Designing a minibinder for Cas2

The target is the CRISPR-associated endoribonuclease Cas2 from Bacteroidales. The site is a mostly helical surface rich in arginine and lysine.

Target sequence: MHILVTYDVDTTSKEGARRLRHVAKACIDYGQRVQNSVFECEVTEAQYCLLIERIKRIIDMSLDSVRFYILNKNENKRVKVIGVETAYKVNNALII

Starting binder: MSKIEREILAALDDLSEIMPRYSKEARSDYRSAKDLVKDFLKKGIFKSERQVREALDAVEEAKRKVKKAKDSDDAADIVLDLIDAIFKIASQ

Here is the predicted structure of the unmutated complex.
């Protein structure tokens, strides 16, 4: 599965900064950072379920939000990048 | 219950004795980590004895680090690292 994970973590506290770091660690295990709070990840269905459960245990449900977008598996994702370019790979294809 | 699983539970009991010295948040994170490990053992989420041994190693590492933690922020970070490790092991 190819997924996009976006998050908004409240960092007005030390605890929030810690949560933000651990959300990023969770996403890095399965993909790459494409923006400050946006990751593109490749996961199995089982890994997807475990990732959701992992993030639920990291975040504060009253302060933070995380979105998971399931992308079409049968098509290469097409991405237009404007400005500072970041490296991006999907199934050994580079999308610029 | 296997010998390694009993060792995991014993290490969690040891952590449970240490964590009261830290903040409410650190203790709450630890309760979440403890419940996670127990749930994964009960449900057979770890598919091999190697994964169960890796889980033991992760809990023992967390125990060693929490004993030397400088403050509650450090302890909370160590506990979140344990949660991370348990999910990574389960994902293999």
């Amino acid at each position: 599965m190819h997924i996009l994970v976006t998050y908004d973590v409240d960092t007005t506290s030390k605890e929030g900064a810690r949560r933000l770091r651990h959300v990023a660690k969770a996403c890095i295990d399965y993909g790459q950072r494409v923006q400050n709070s946006v990751f593109e990840c490749e996961v199995t269905e089982a890994q997807y379920c475990l990732l959701i459960e992992r993030i639920k245990r990291i975040i504060d449900m009253s302060l933070d939000s995380v979105r998971f977008y399931i992308l079409n598996k049968n098509e290469n994702k097409r991405v237009k990048v404007i400005g500072v370019e970041t490296a991006y790979k999907v199934n050994n294809a580079l999308i610029i | 219950m296997s010998k390694i699983e009993r060792e995991i539970l014993a290490a969690l009991d040891d952590l449970s004795e240490i964590m009261p010295r830290y903040s409410k948040e650190a203790r709450s994170d630890y309760r979440s980590a403890k419940d996670l490990v127990k749930d994964f053992l009960k449900k057979g989420i770890f598919k091999s004895e190697r994964q169960v041994r890796e889980a033991l190693d992760a809990v023992e590492e967390a125990k060693r680090k929490v004993k030397k933690a400088k403050d509650s922020d450090d302890a909370a970070d160590i506990v979140l690292d344990l949660i991370d490790a348990i999910f990574k092991i389960a994902s293999q």

All structures and binding effects here are computed, not measured. The 92-residue binder meets the target with helices 2 and 4. Each design modifies the incumbent, the best design so far, and its replacements carry forward only if it takes over. Residues belong to the binder unless marked as the target's.

Problem: Asp35Ser and Leu36Ala in helix 2 accompany Asp77Glu in helix 4. Asp35 has no lasting contact, Leu36 rests on target Arg57, and Asp77 engages target Arg18, Arg21 and His22. Is this design predicted to bind less well than the start?

Solution: No, it is predicted to bind better and becomes the incumbent. Ser35 hydrogen-bonds to target Arg57, which Ala36 and now Ile83 touch, and Ala90 reaches target Leu50. The longer Glu77 adds packing against target His22. A closer fit may explain the joint gain.

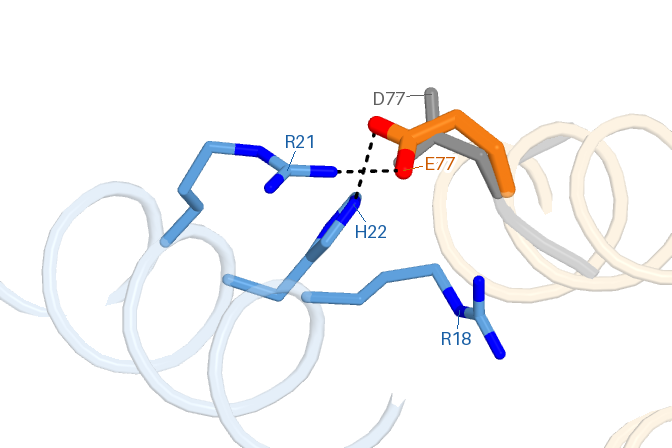
Asp77Glu with target Arg18, Arg21 and His22 (old side chain gray, new orange, target blue). Only one of the repeated predictions is pictured each time, with dashes for its possible hydrogen bonds; the text goes by what most predictions agree on, which may be fewer bonds.

Problem: Ser28Arg, Ser32Asn and Asp39Asn alter helix 2, where only Ser32 of the three has a partner, hydrogen-bonding through its backbone to target Arg57. Is stronger binding predicted?

Solution: Yes, it appears stronger in the model, and all three carry forward. Arg28 forms a salt bridge with target Asp60, despite nearing target Arg19. Asn32 adds packing against target Arg57 and a hydrogen bond to its backbone. Either gain could help.

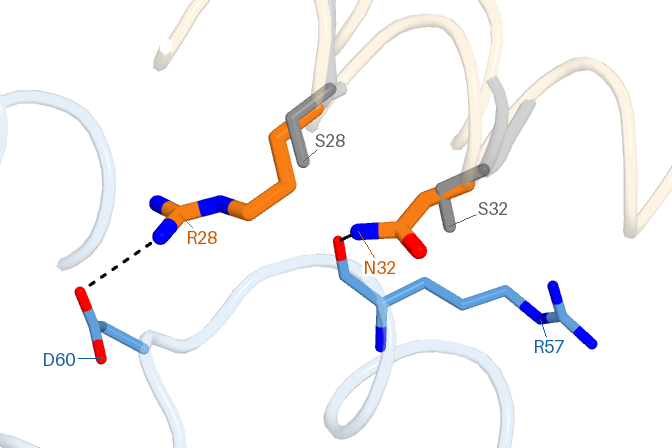
Ser32Asn and Ser28Arg with target Arg57 and Asp60.

Problem: Glu77 salt-bridges target Arg21, while Phe87 in helix 4 nestles among target Leu50, Glu53, Arg54 and Arg57. Do Glu77Asp and Phe87His give better predicted affinity?

Solution: No, far poorer, with no reliable binding arrangement. Aspartate served in the starting binder, so suspicion falls on polar histidine replacing a hydrophobic ring.

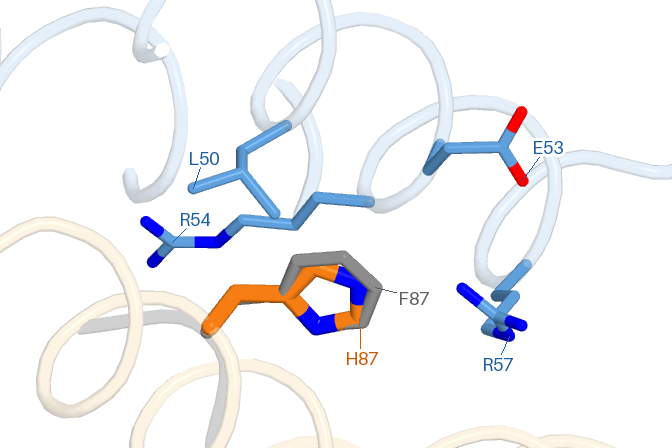
Phe87His with target Leu50, Glu53, Arg54 and Arg57.

Problem: Asp29Asn in helix 2 and Val79Ser in helix 4 replace residues without persistent target contacts. Is binding expected to worsen?

Solution: No, it is expected to improve, and both are kept. Neither new residue engages the target, so direct contacts do not explain the gain, although Glu77 acquires a salt bridge to target Arg18.

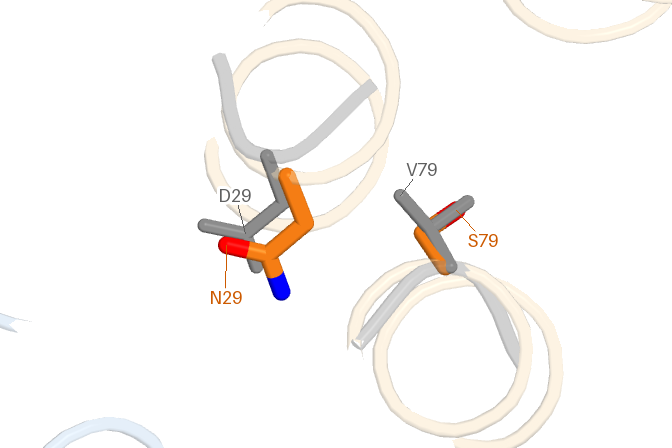
Asp29Asn and Val79Ser, with no target residue near enough to draw.

Problem: Asp73Ser, Leu80Glu and Phe87Tyr alter helix 4. Asp73 pairs with target Lys14 and Arg18, Leu80 lies against target Arg18 and His22, and Phe87 covers the patch around target Leu50. Does the modelled design bind less well?

Solution: Yes, far less well, and its placement is uncertain. Removing salt bridges and charging a hydrophobic contact are both plausible costs.

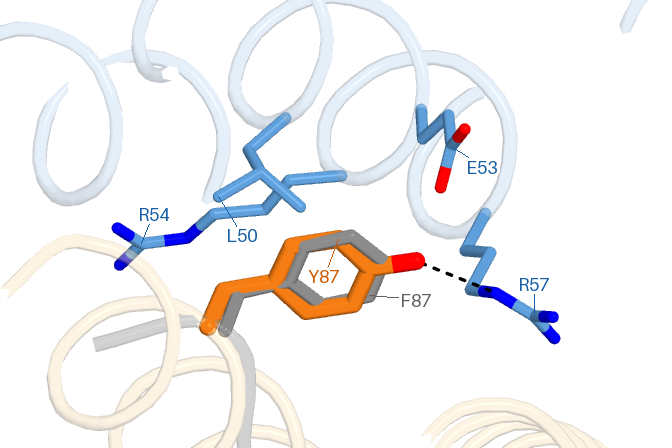
Phe87Tyr with target Leu50, Glu53, Arg54 and Arg57.

Problem: Ser35 now only grazes target Arg57. In helix 4, Asp84 bonds with target His22 and Arg54, and Lys88 with target Asp29. Are Ser35Gln, Asp84Tyr and Lys88Arg predicted to strengthen binding?

Solution: No, modelled binding appears much weaker. Tyr84 leans on target Lys25 and Arg54, Arg88 finds no regular partner, and Ser91 loses its hydrogen bond to target Tyr30. The missing salt bridges probably matter.

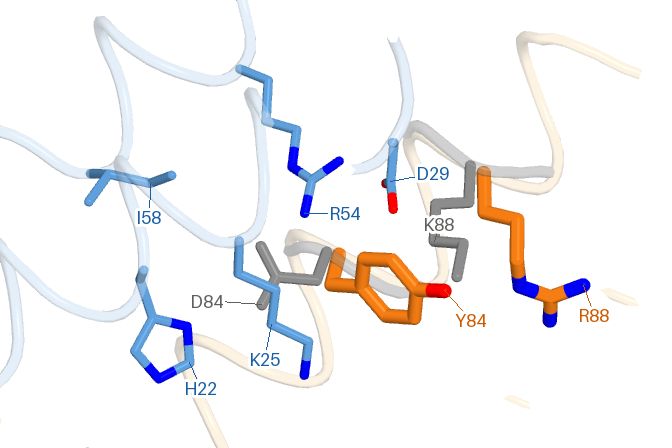
Asp84Tyr and Lys88Arg with target His22, Lys25, Asp29, Arg54 and Ile58.

Problem: Glu77Gln neutralizes the partner of target Arg18 and Arg21, and Phe87Leu removes the ring beside target Leu50. Is computed affinity better?

Solution: No, far poorer, and no dependable complex emerges. Lost charge, reduced packing or both may be responsible.

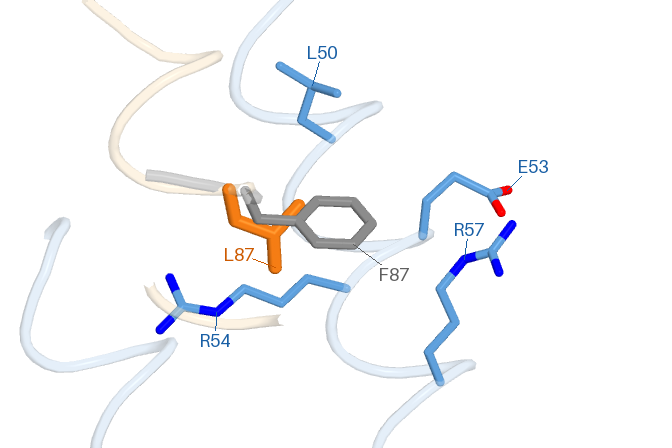
Phe87Leu, overlaid on the incumbent's pose, with target Leu50, Glu53, Arg54 and Arg57.

Problem: Ser35Glu and Ala36Lys replace small residues touching target Arg57. Is predicted binding going to be worse?

Solution: Yes, much worse. Glu35 salt-bridges that arginine, but Lys36 brings positive charge beside it and Asn32's backbone bond to it disappears. Repulsion or crowding may outweigh the new pair.

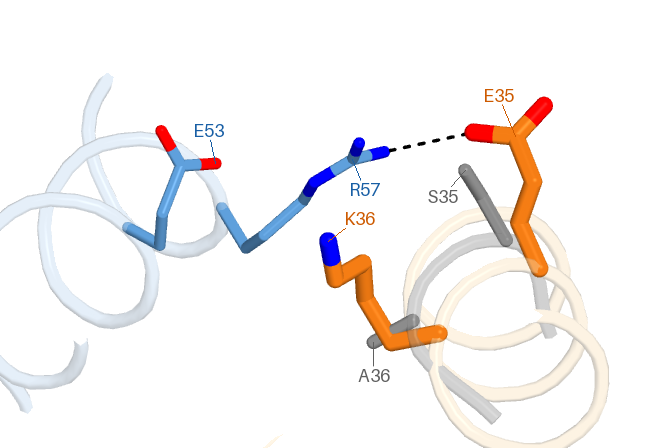
Ala36Lys and Ser35Glu with target Glu53 and Arg57.

Problem: Glu77Val, Asp84Ser and Phe87Tyr change partners of target Arg21, Arg54 and Leu50, respectively. Is the design expected to bind less well?

Solution: Yes, less well. Val77 touches only target Arg18, Ser84 hydrogen-bonds to target Arg54, and Tyr87 preserves the ring's packing while hydrogen-bonding to target Arg57. Tyrosine seems to fit, making lost salt bridges the likelier cost.

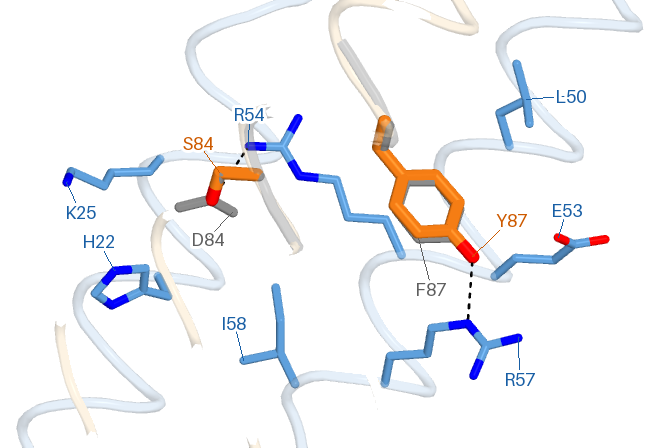
Phe87Tyr and Asp84Ser with target residues including His22, Leu50, Arg54 and Arg57.

Problem: In helix 2, Glu25 pairs with target Arg18 but abuts the like-charged target Glu15, while Ser35 brushes target Arg57. Are Glu25Lys and Ser35Lys predicted to strengthen binding?

Solution: No, the prediction is weaker binding. Lys25 touches target Glu15 without a salt bridge, and Lys35 remains marginal. Attraction to target Arg18 may be worth the neighboring repulsion.

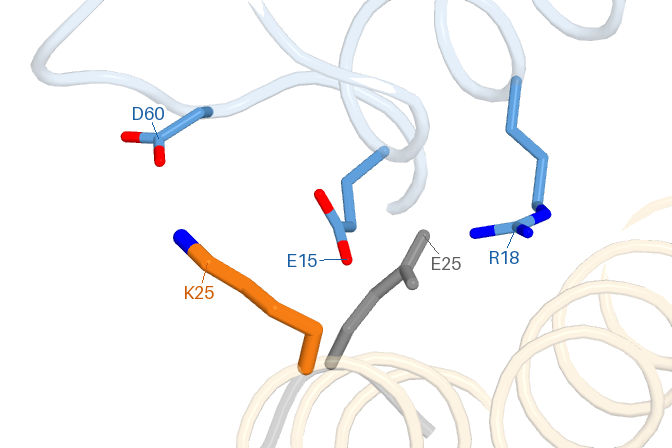
Glu25Lys with target Glu15, Arg18 and Asp60.

Problem: In helix 4, Ala76 sits against target Arg18, and Asp81 pairs with target Lys25. Do Ala76Arg and Asp81Ser give better computed affinity?

Solution: No, far poorer. Arg76 reaches target Glu15 but approaches target Arg18, which loses its bridge to Glu25. Ser81 merely skims target His22. Both replacements probably spoil the charge match.

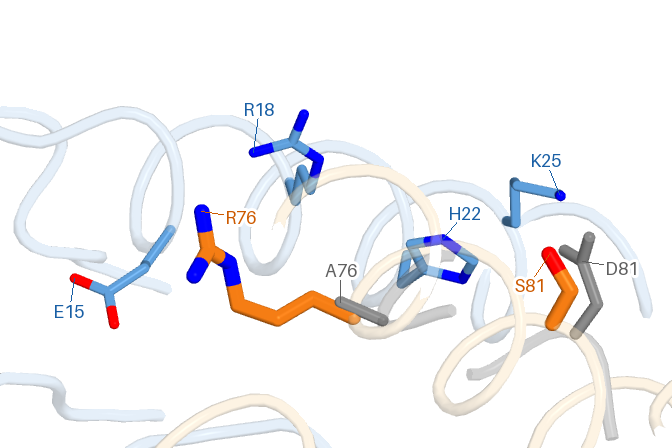
Ala76Arg and Asp81Ser with target Glu15, Arg18, His22 and Lys25.

Problem: Asp81Asn, Ile83Leu and Asp84His change partners of target Lys25, Arg57 and Arg54, respectively. Will modelled binding be worse?

Solution: Yes, far worse, with no trustworthy placement. Removing two acids that face basic residues is a likely cause, though Leu83 may contribute.

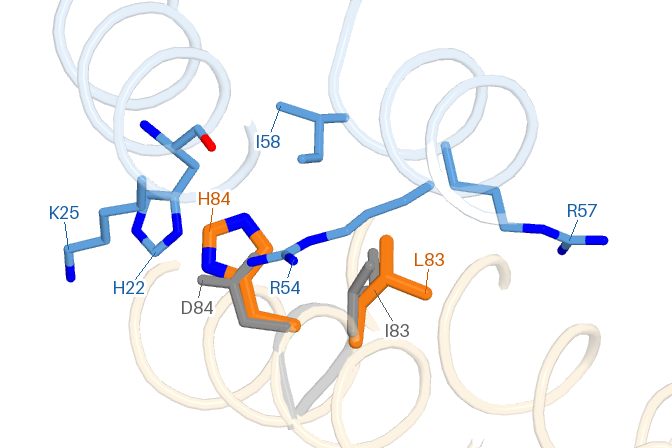
Asp84His and Ile83Leu, overlaid on the incumbent's pose, with target His22, Lys25, Arg54, Arg57 and Ile58.

Problem: Glu25 and Glu77 both pair with target Arg18, and Asn32 bonds to target Arg57. With Glu25Trp, Asn32Trp and Glu77Gln, is the design predicted to bind less well?

Solution: Yes, far less well, and the complex is too uncertain to read. Bulky rings and lost negative charge could each be disruptive.

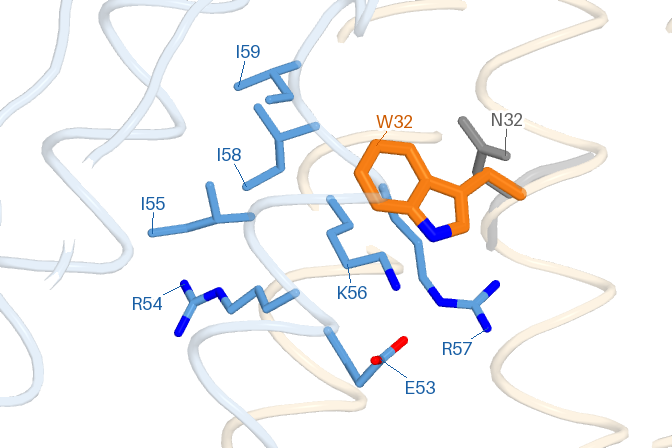
Asn32Trp, overlaid on the incumbent's pose, with target Glu53 through Ile59.

Problem: Ala36Thr changes a contact with target Arg57, while Asp73Pro and Glu77Met remove acids serving target Lys14, Arg18 and Arg21. Is stronger binding predicted?

Solution: No, it appears much weaker in the model. Thr36 and Pro73 hardly reach the target. Met77 lies along target Arg18, Arg21 and His22, but packing alone probably cannot replace the salt bridges.

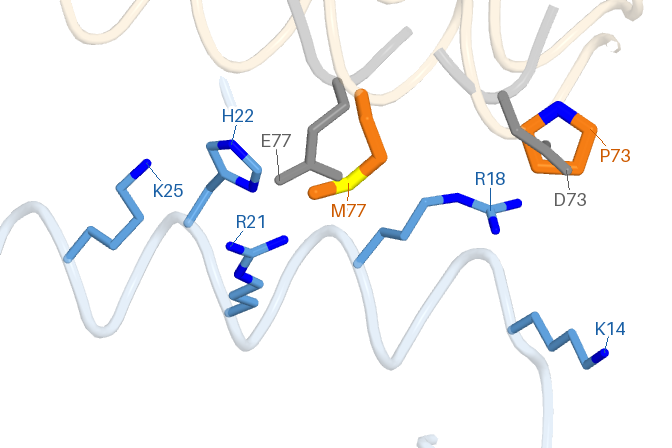
Glu77Met and Asp73Pro with target Lys14, Arg18, Arg21, His22 and Lys25.

Problem: Glu25Asp shortens a partner of target Arg18, while Ser35Tyr and Ala36Trp enlarge neighbors of target Arg57. Is expected affinity better?

Solution: No, far poorer. Asp25 keeps the salt bridge and Trp36 meets target Glu53 and Arg57, but Tyr35 has no stable contact and Asn32 loses its hydrogen bonds to target Arg57. The bulk may displace helix 2.

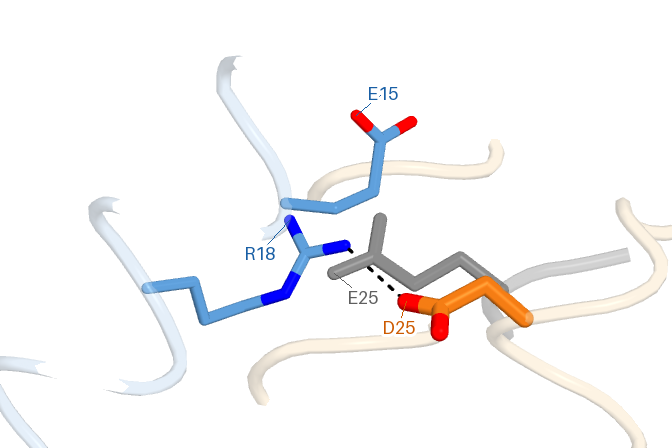
Glu25Asp with target Glu15 and Arg18.

Problem: Ala76 and Glu77 meet target Arg18, and Lys88 pairs with target Asp29. Will Ala76Pro, Glu77Gln and Lys88Pro worsen predicted binding?

Solution: Yes, greatly. Pro76 retains its contact and Gln77 hydrogen-bonds to target Arg21 and His22, but salt bridges from binder positions 77, 81 and 88 vanish. Prolines may also distort helix 4.

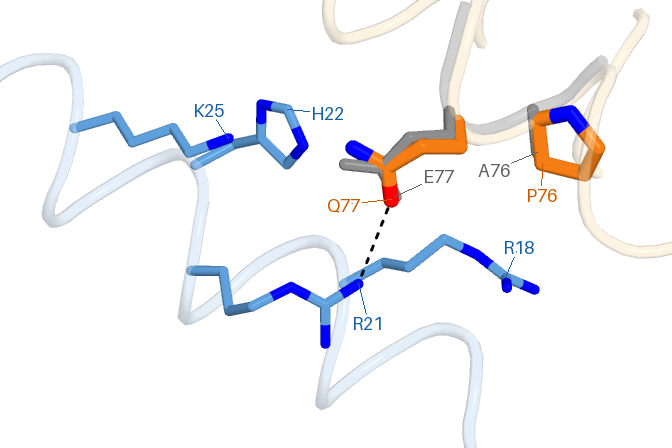
Glu77Gln and Ala76Pro with target Arg18, Arg21, His22 and Lys25.

Problem: Lys24Ser, Asn32Arg and Ala36Lys alter helix 2. Lys24 has no regular target partner, while the others contact target Arg57. Does the modelled design bind less well?

Solution: Yes, far less well. Arg32 bonds to the backbone of target Arg57 and Ile59, and Lys36 pairs with target Glu53. Added bulk and positive charge around target Arg57 may outweigh these gains.

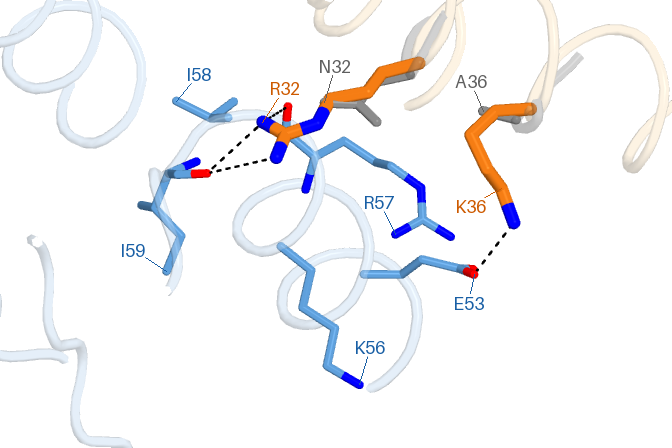
Asn32Arg and Ala36Lys with target Glu53 and Lys56 through Ile59.

The best design is the fourth, predicted to bind far better than the start. It carries Ser28Arg, Asp29Asn, Ser32Asn, Asp35Ser, Leu36Ala, Asp39Asn, Asp77Glu and Val79Ser.

Final binder: MSKIEREILAALDDLSEIMPRYSKEARRNYRNAKSAVKNFLKKGIFKSERQVREALDAVEEAKRKVKKAKDSDDAAEISLDLIDAIFKIASQ

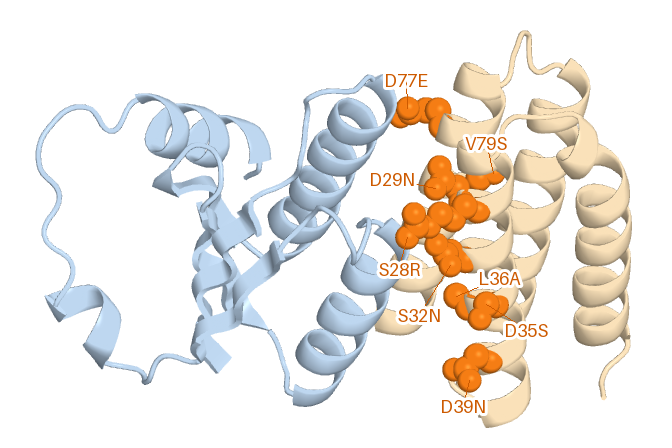
The final complex, with target pale blue, binder pale orange and changed side chains as orange spheres.

Because replacements come in groups, individual preferences are inferences. The predictions favor acids facing the target's basic residues: Glu25, Asp73 and Glu77 around target Lys14, Arg18 and Arg21, Asp81 at target Lys25, and Asp84 at target Arg54. Lys88 complements target Asp29. They also favor hydrophobic packing from Leu80, Ile83 and Phe87, with Asn32 hydrogen-bonding to target Arg57 and small side chains at binder positions 35, 36 and 76. They disfavor removing the interface acids, placing prolines in helix 4, and pressing bulky or positive side chains against target Arg18 and Arg57.